# Shaping a minibinder for a 2'-5' RNA ligase family protein

The starting design is a minibinder of 63 residues: MSIKIEKDEDGNLWLTIKLKTKDGESYVASMMLPGGSEKKYEKEKAKIEKFIKSNPSLAKKLE

Its target is a 2'-5' RNA ligase family protein from an unclassified Dermacoccus: MNDIMIELGARRRGGESDVECAQESLRFAGLTADGVESSSPMTRAPRVVLATAESMPEGAAQLARDIVGAMLPARLDVCGILALGDGPEVSLAYPVEPDPELAEAVGRLRAAVPGLRRAVWLPHVTVAHQVPRRKVPEAMAELGGIPGSFFATQLRYVDTRAHEAQSLVGVSSSVL

The predicted pose of the binder on its target:
Amino acid sequence: MNDIMIELGARRRGGESDVECAQESLRFAGLTADGVESSSPMTRAPRVVLATAESMPEGAAQLARDIVGAMLPARLDVCGILALGDGPEVSLAYPVEPDPELAEAVGRLRAAVPGLRRAVWLPHVTVAHQVPRRKVPEAMAELGGIPGSFFATQLRYVDTRAHEAQSLVGVSSSVL
Amino acid sequence: MSIKIEKDEDGNLWLTIKLKTKDGESYVASMMLPGGSEKKYEKEKAKIEKFIKSNPSLAKKLE
Repeated sequence: MNDIMIELGARRRGGESDVECAQESLRFAGLTADGVESSSPMTRAPRVVLATAESMPEGAAQLARDIVGAMLPARLDVCGILALGDGPEVSLAYPVEPDPELAEAVGRLRAAVPGLRRAVWLPHVTVAHQVPRRKVPEAMAELGGIPGSFFATQLRYVDTRAHEAQSLVGVSSSVL
Repeated sequence: MSIKIEKDEDGNLWLTIKLKTKDGESYVASMMLPGGSEKKYEKEKAKIEKFIKSNPSLAKKLE
């Protein structure tokens, strides 16, 4: 599986620490399984996945660099809490709203990728996996509230089959 | 396609999005707006509906 994604910045305004604190709070309360993302070198920072496919066409990484990378750093407004899945356990995420220019750029990127997973892009930052659906209200209470905005500062390409992660664009955190 | 405001067993409001494409892909996502009134949920639902309608290539893929 190949993913093109943007990662949150490490400074307070970027949102990485807010997401990590939320993950820790839910783990400490026993409301989620152990955090796989926090231990993976391929996906170690909170992120928004832009496109997922079995394979990417030649030039997809360059296109992402050209049209999405130009938008970084990008502000992402948090608009609630998202539960993904229809089973007894769900993933919890912060849904985010990109500005119209970024949304259009991602739309162009996605249109260039045949065989996309998830035809509708619902941008989000995952906080927890395997949360029992009946415990979602308790998890919401544990979080207390939602962050206002995140800033994405890095564009990455992840090839899970090849076990590779590549930074396509990085932006200095001092700009945030 | 279905975008609905629903209540769970405990009375919490959810915005539930169910989509199915002509290619057979389907997914379900639910969104909770902390402290959100029904008016806020209706506003968010309208934004998603507007986004889909304003994107003809996306609308063409949906059942």

The binder's third strand lies alongside a target strand, with S30 and M32 making backbone hydrogen bonds to target A83 and I81. Binder M31 rests on target L82 and P95, binder L19 and L58 meet target V120 in a loop, and binder K47 forms a salt bridge with target E97.

All structures and binding outcomes here are computed predictions, and none comes from an assay. Each step makes swaps in the parent sequence, the best design so far. Residues belong to the binder unless marked as the target's.

## Step 1

What do D10→L, M32→R and L33→I do together?

Result: Predicted affinity rises sharply, and this becomes the parent sequence. Loop position 10 has no lasting target contact before or after, and I33 grazes target C79 and G80 as leucine did. R32 keeps methionine's backbone bond to target I81 and its contact with target M140. Nearby, M31 gains target G80, and P34 gains target G144 and G145. This step alone cannot divide the credit.

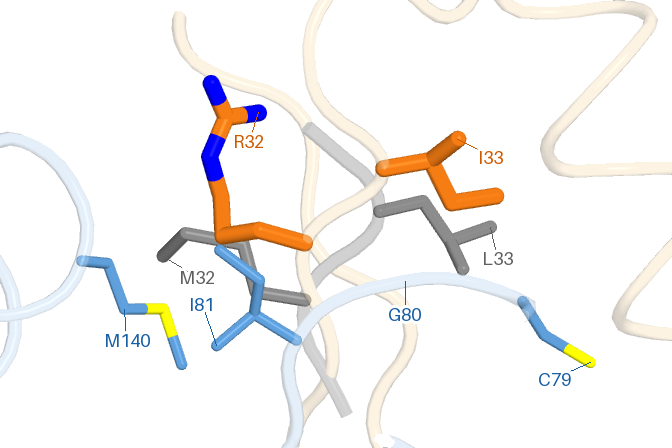
M32→R and L33→I beside target C79, G80, I81 and M140, with old side chains gray, new ones orange and target residues blue. Only one of the repeated predictions is pictured each time, with dashes for its possible hydrogen bonds; the description keeps to bonds found in a majority of the models.

## Step 2

How does the design respond to W14→I, Y27→L and K47→Y?

Result: Predicted affinity falls steeply, and the swaps are dropped. In the parent sequence, W14 touches target M140, Y27 touches target V120, and K47 pairs with target E97. The variant cannot be placed reliably on the target. Losing the aromatic contacts or the salt bridge could be responsible.

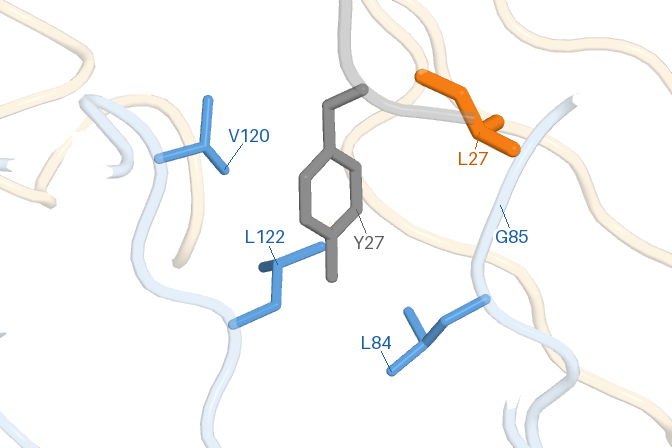
Y27→L, overlaid on the parent's pose, near target L84, G85, V120 and L122.

## Step 3

What happens when R32→M alone restores the starting residue?

Result: There is a large fall in predicted affinity, so R32 stays. Methionine keeps the same contacts with target I81 and M140. Elsewhere, P34 loses target G145 and F51 loses target P123, while E25 gains a hydrogen bond to the backbone of target R118. This isolates arginine as important, although its own contacts do not explain why.

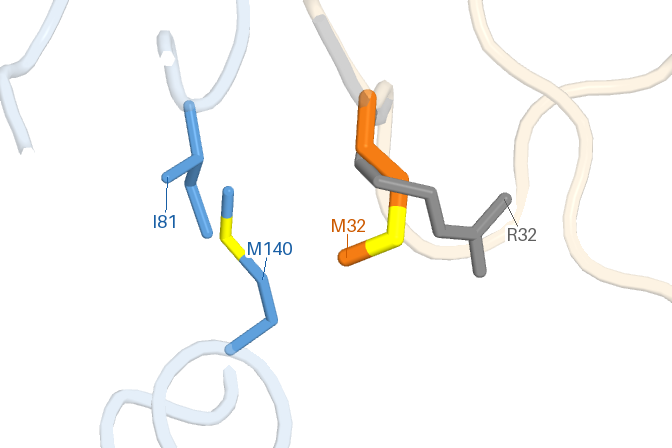
R32→M beside target I81 and M140.

## Step 4

Does L58→I, in the second helix, make a difference?

Result: Predicted affinity is about level, and L58 is retained. Both side chains lie against target V120, suggesting that this hydrophobic contact tolerates either branching pattern.

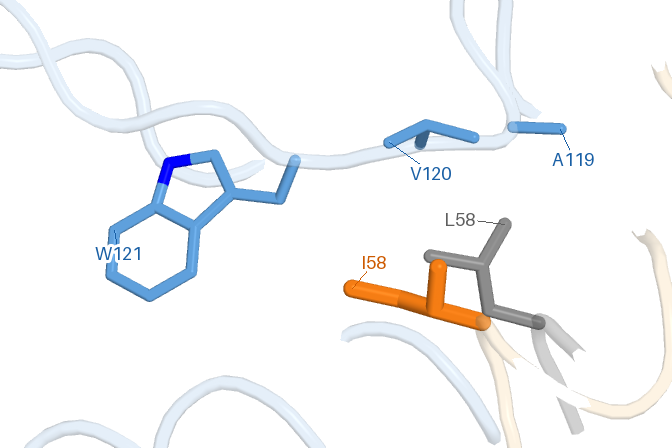
L58→I near target A119, V120 and W121.

## Step 5

What follows from reversing a charge in the third strand with R32→D?

Result: Predicted affinity falls sharply, and the parent sequence stands. Arginine lies against target M140 with its backbone bonded to target I81, whereas the aspartate variant has no dependable placement. A short, negatively charged side chain that favors strands poorly may be ill suited beside these nonpolar residues.

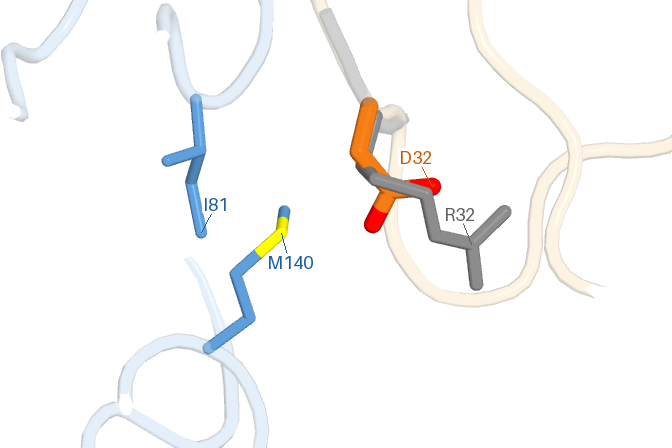
R32→D with target I81 and M140.

## Step 6

How does E25→W, in the third strand, fare?

Result: Predicted affinity falls, so E25 remains. Glutamate only skims target R117, R118 and A119, while tryptophan presses against target R118, A119 and V120. However, Y27 loses target V120 and F51 loses target P123. The bulky ring appears to make its contacts at the expense of existing ones.

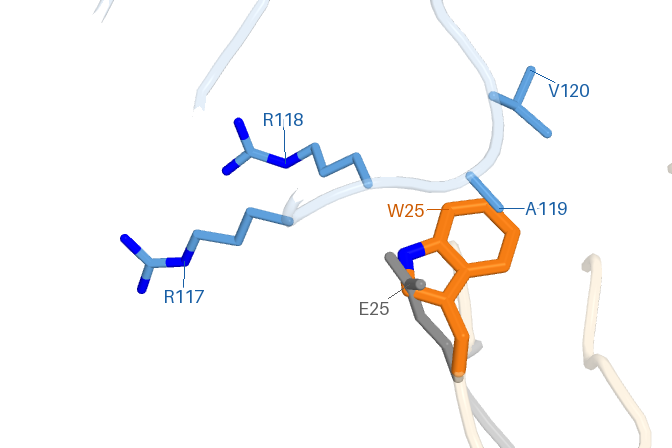
E25→W beside target R117, R118, A119 and V120.

## Step 7

What is the combined effect of Y27→M, V28→N and K61→M?

Result: Predicted affinity hardly moves, and none of the swaps is kept. M27 holds target V120 and adds target L122. N28 preserves the backbone bond to target G85 and adds a hydrogen bond to target D86, but gives up valine's packing against that glycine. Position 61 still only brushes target A119. These changes may be minor or may offset each other.

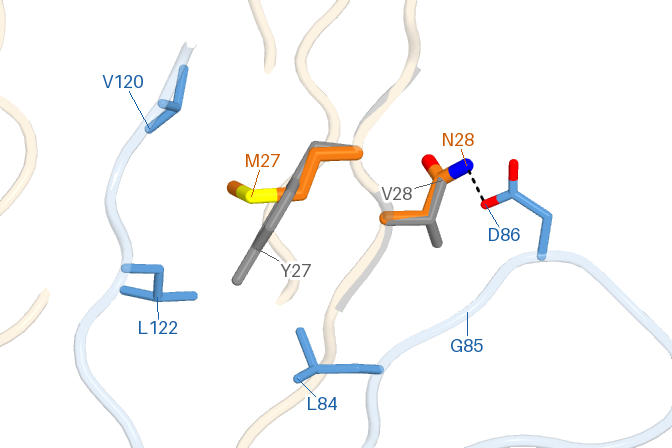
V28→N and Y27→M among target L84, G85, D86, V120 and L122.

## Step 8

Where do S26→E, P34→K and K47→W lead?

Result: Predicted affinity falls a long way, leaving the parent sequence in place. No trustworthy bound arrangement emerges. The swaps remove a loop proline that nestles against target I81, G144, G145 and I146, and the lysine that pairs with target E97. They also put an acid where serine grazed target D86. Any of these could contribute.

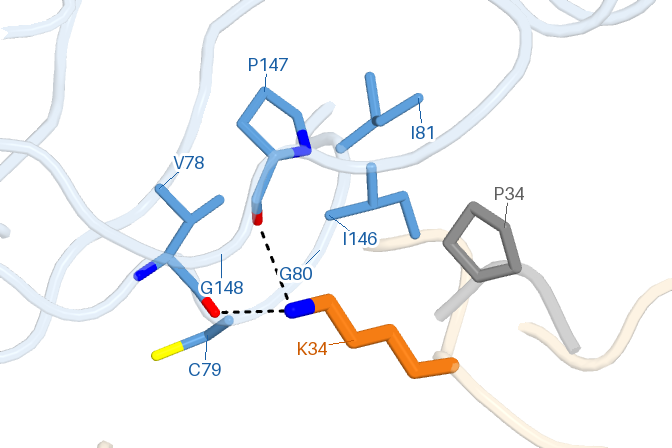
P34→K near target G80, I81, I146 and P147.

## Step 9

What does removing a hydroxyl group with Y27→F do?

Result: Predicted affinity rises, and F27 enters the parent sequence. Tyrosine rests on target V120, whereas phenylalanine engages target L84, V120 and L122 together. Along the same strand, E25 now leans on target A119 and A29 on target L84. A ring without a polar tip probably settles more easily into this hydrophobic patch.

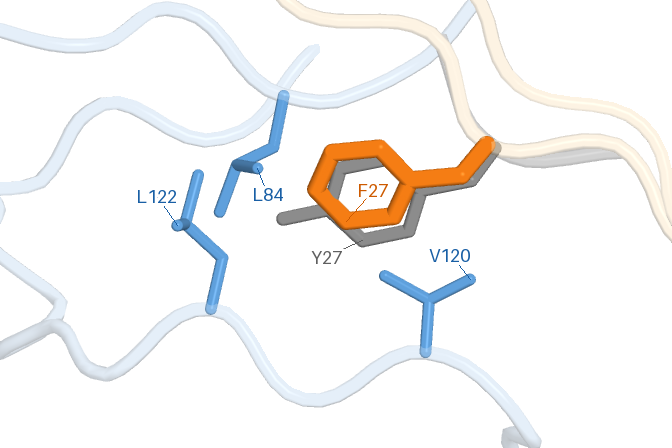
Y27→F among target L84, V120 and L122.

## Step 10

Does E44→A, in the first helix, matter?

Result: Predicted affinity is essentially unchanged, and the swap is set aside. Glutamate makes only glancing contact with target C79, and alanine makes no lasting contact, so the glutamate seems to contribute little.

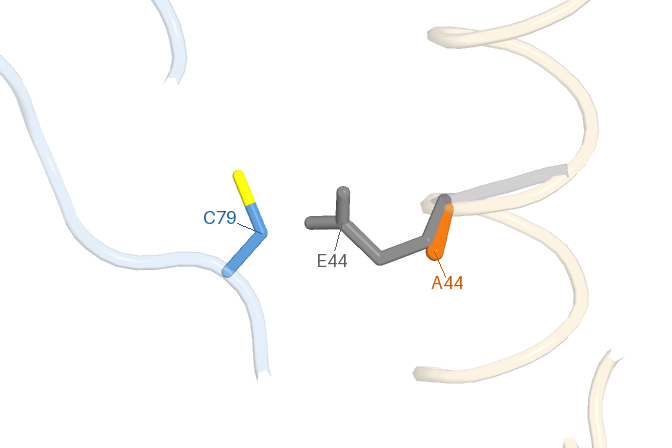
E44→A near target C79.

## Step 11

What comes of A29→I, R32→V and I48→R?

Result: A steep fall in predicted affinity rules out the set, and the variant's position on the target is uncertain. Isoleucine may crowd the spot where A29 meets target L82 and L84, while R48 brings charge to a position that skimmed target L122. Given step 3, losing R32 might be enough by itself.

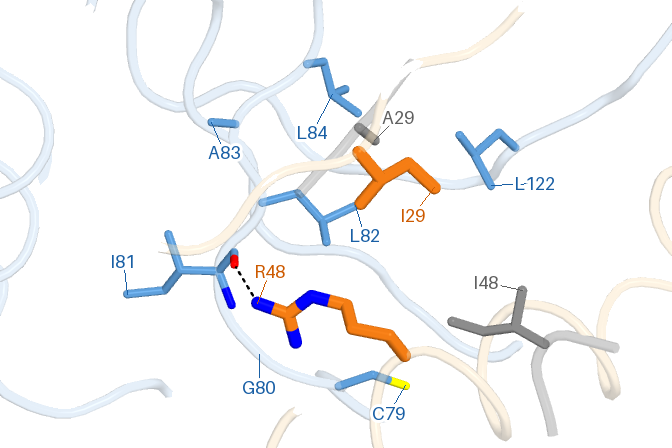
A29→I and I48→R near target L82, A83, L84 and L122.

## Step 12

How do L19→I, E44→Q and S57→V affect the design?

Result: Predicted affinity rises, and all three join the parent sequence. I19 maintains leucine's contact with target V120. Q44 settles against target C79 and hydrogen bonds to target E97, an acid that glutamate would tend to repel. Serine at position 57 had no stable partner, but valine offers nonpolar surface to target R110, A111, L116 and A119.

Elsewhere, N55 gains a hydrogen bond to the backbone of target A119, while A29 loses target L84 and P34 loses target G144. Q44 and V57 are both plausible contributors, but neither is tested alone.

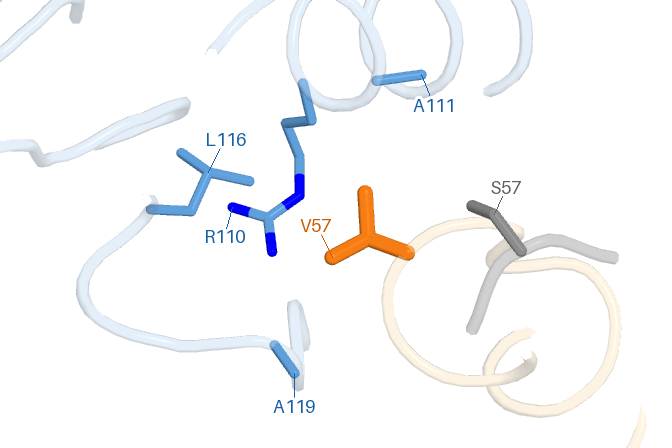
S57→V among target R110, A111, L116 and A119.

## Step 13

What does I48→M change in the first helix?

Result: Predicted affinity holds roughly steady, so I48 stays. The longer methionine lies against target L122, which isoleucine only just reaches. Fuller contact evidently need not bring a predicted benefit.

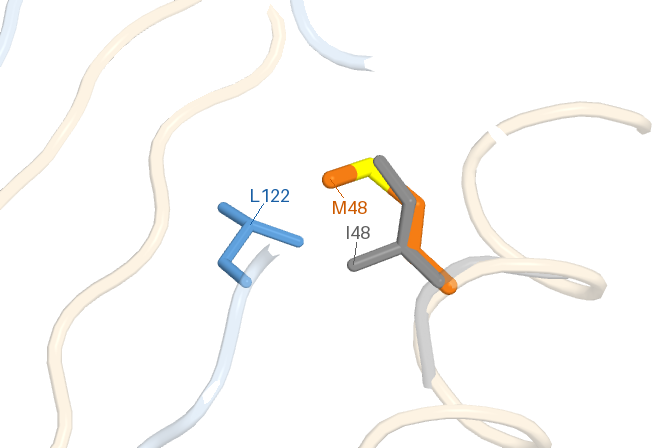
I48→M beside target L122.

## Step 14

What happens with F27→W, R32→A and K61→M?

Result: Predicted affinity falls heavily, and the swaps are discarded. The variant lacks a reliable docked structure. Tryptophan may be too large for phenylalanine's place among target L84, V120 and L122, and alanine removes the long side chain lying against target M140. K61→M, on the fringe near target A119, is a weaker suspect because it was tolerated in step 7.

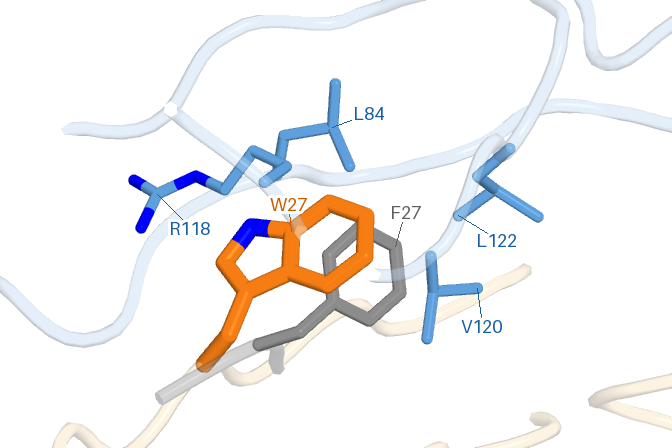
F27→W near target L84, R118, V120 and L122.

## Step 15

How do the strand swaps I17→Y, I19→Y and A29→M turn out?

Result: Predicted affinity falls far below that of the parent sequence, which is kept. Neither tyrosine holds a target contact, whereas I17 brushed target L122 and I19 met target V120. M29 still touches target L82. F27 loses target V120, F51 loses target P98 and V57 loses target R110, suggesting that the combined bulk shifts the wider interface.

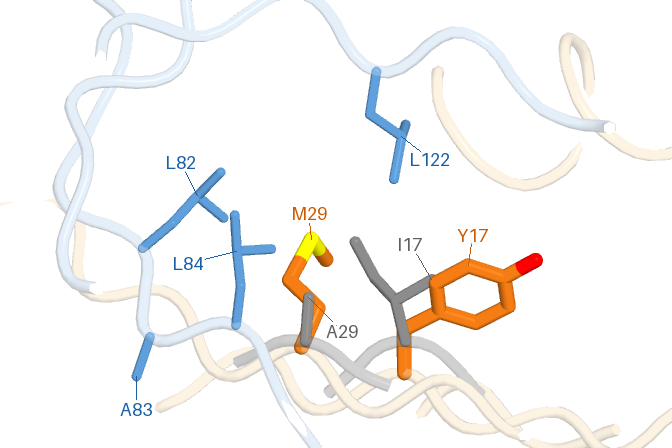
A29→M and I17→Y near target L82, A83, L84 and L122.

## Step 16

What do I19→M, R32→W and K61→M produce?

Result: Predicted affinity falls greatly, and the parent sequence is unchanged. M19 retains target V120, W32 keeps arginine's contacts and adds packing against target I81, and M61 engages target A119 more fully. L10, F27 and M31 also gain contacts. However, E25 loses its hydrogen bond to target A119, F27 loses target V120 and A29 loses target L82. These losses, or the missing arginine, may outweigh the gains.

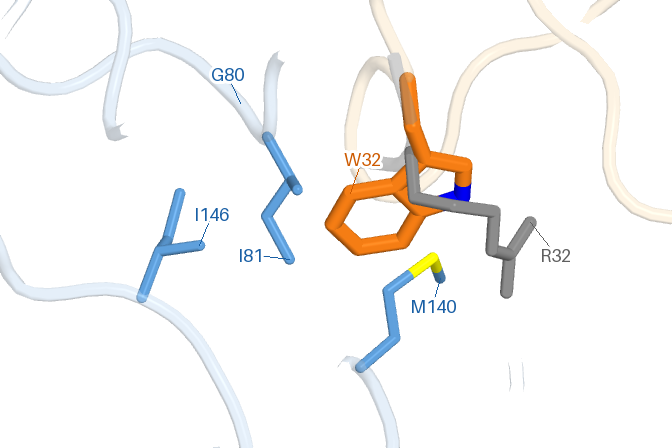
R32→W beside target G80, I81, M140 and I146.

## What this target wants from a binder

The best design comes from step 12, with predicted affinity far above the start and a confidently modelled interface. It carries D10→L, L19→I, Y27→F, M32→R, L33→I, E44→Q and S57→V.

Its sequence is: MSIKIEKDELGNLWLTIKIKTKDGESFVASMRIPGGSEKKYEKQKAKIEKFIKSNPVLAKKLE

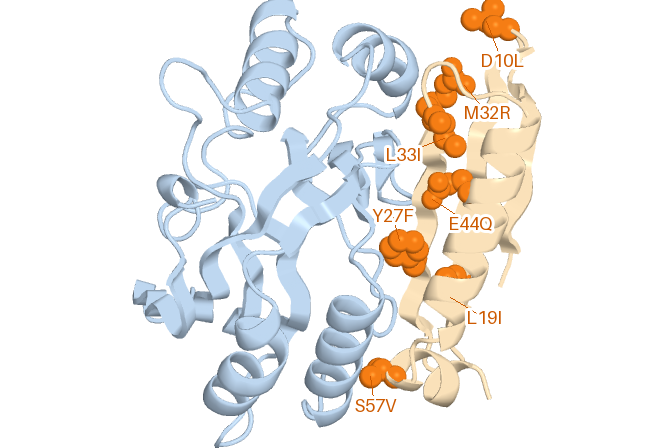
The final complex, with the target pale blue, the binder pale orange and side chains that differ from the start as orange spheres.

The predictions favor a binder strand whose backbone at positions 28, 30 and 32 pairs with target G85, A83 and I81. Arginine is preferred at 32: every replacement comes with a large fall, though the contacts leave the reason open.

Around that strand, they favor well-fitted hydrophobic side chains. Phenylalanine at 27 spans target L84, V120 and L122, with leucine or isoleucine at 19 and 58 also covering target V120. M31 meets target L82 and P95, W14 meets target V136 and M140, and P34 meets target I81 and I146. From the helices, F51 reaches target W121 and P123, and V57 reaches target A111 and L116. Target E97 is matched by polar partners, an amide at 44 and a positive charge at 47.

The predictions argue against tryptophan at 25 and, less directly because the swaps came in groups, against enlarging 17, 19 and 29 together or replacing P34 or K47. They favor preserving the contact between position 27 and target V120 over adding bulk around it.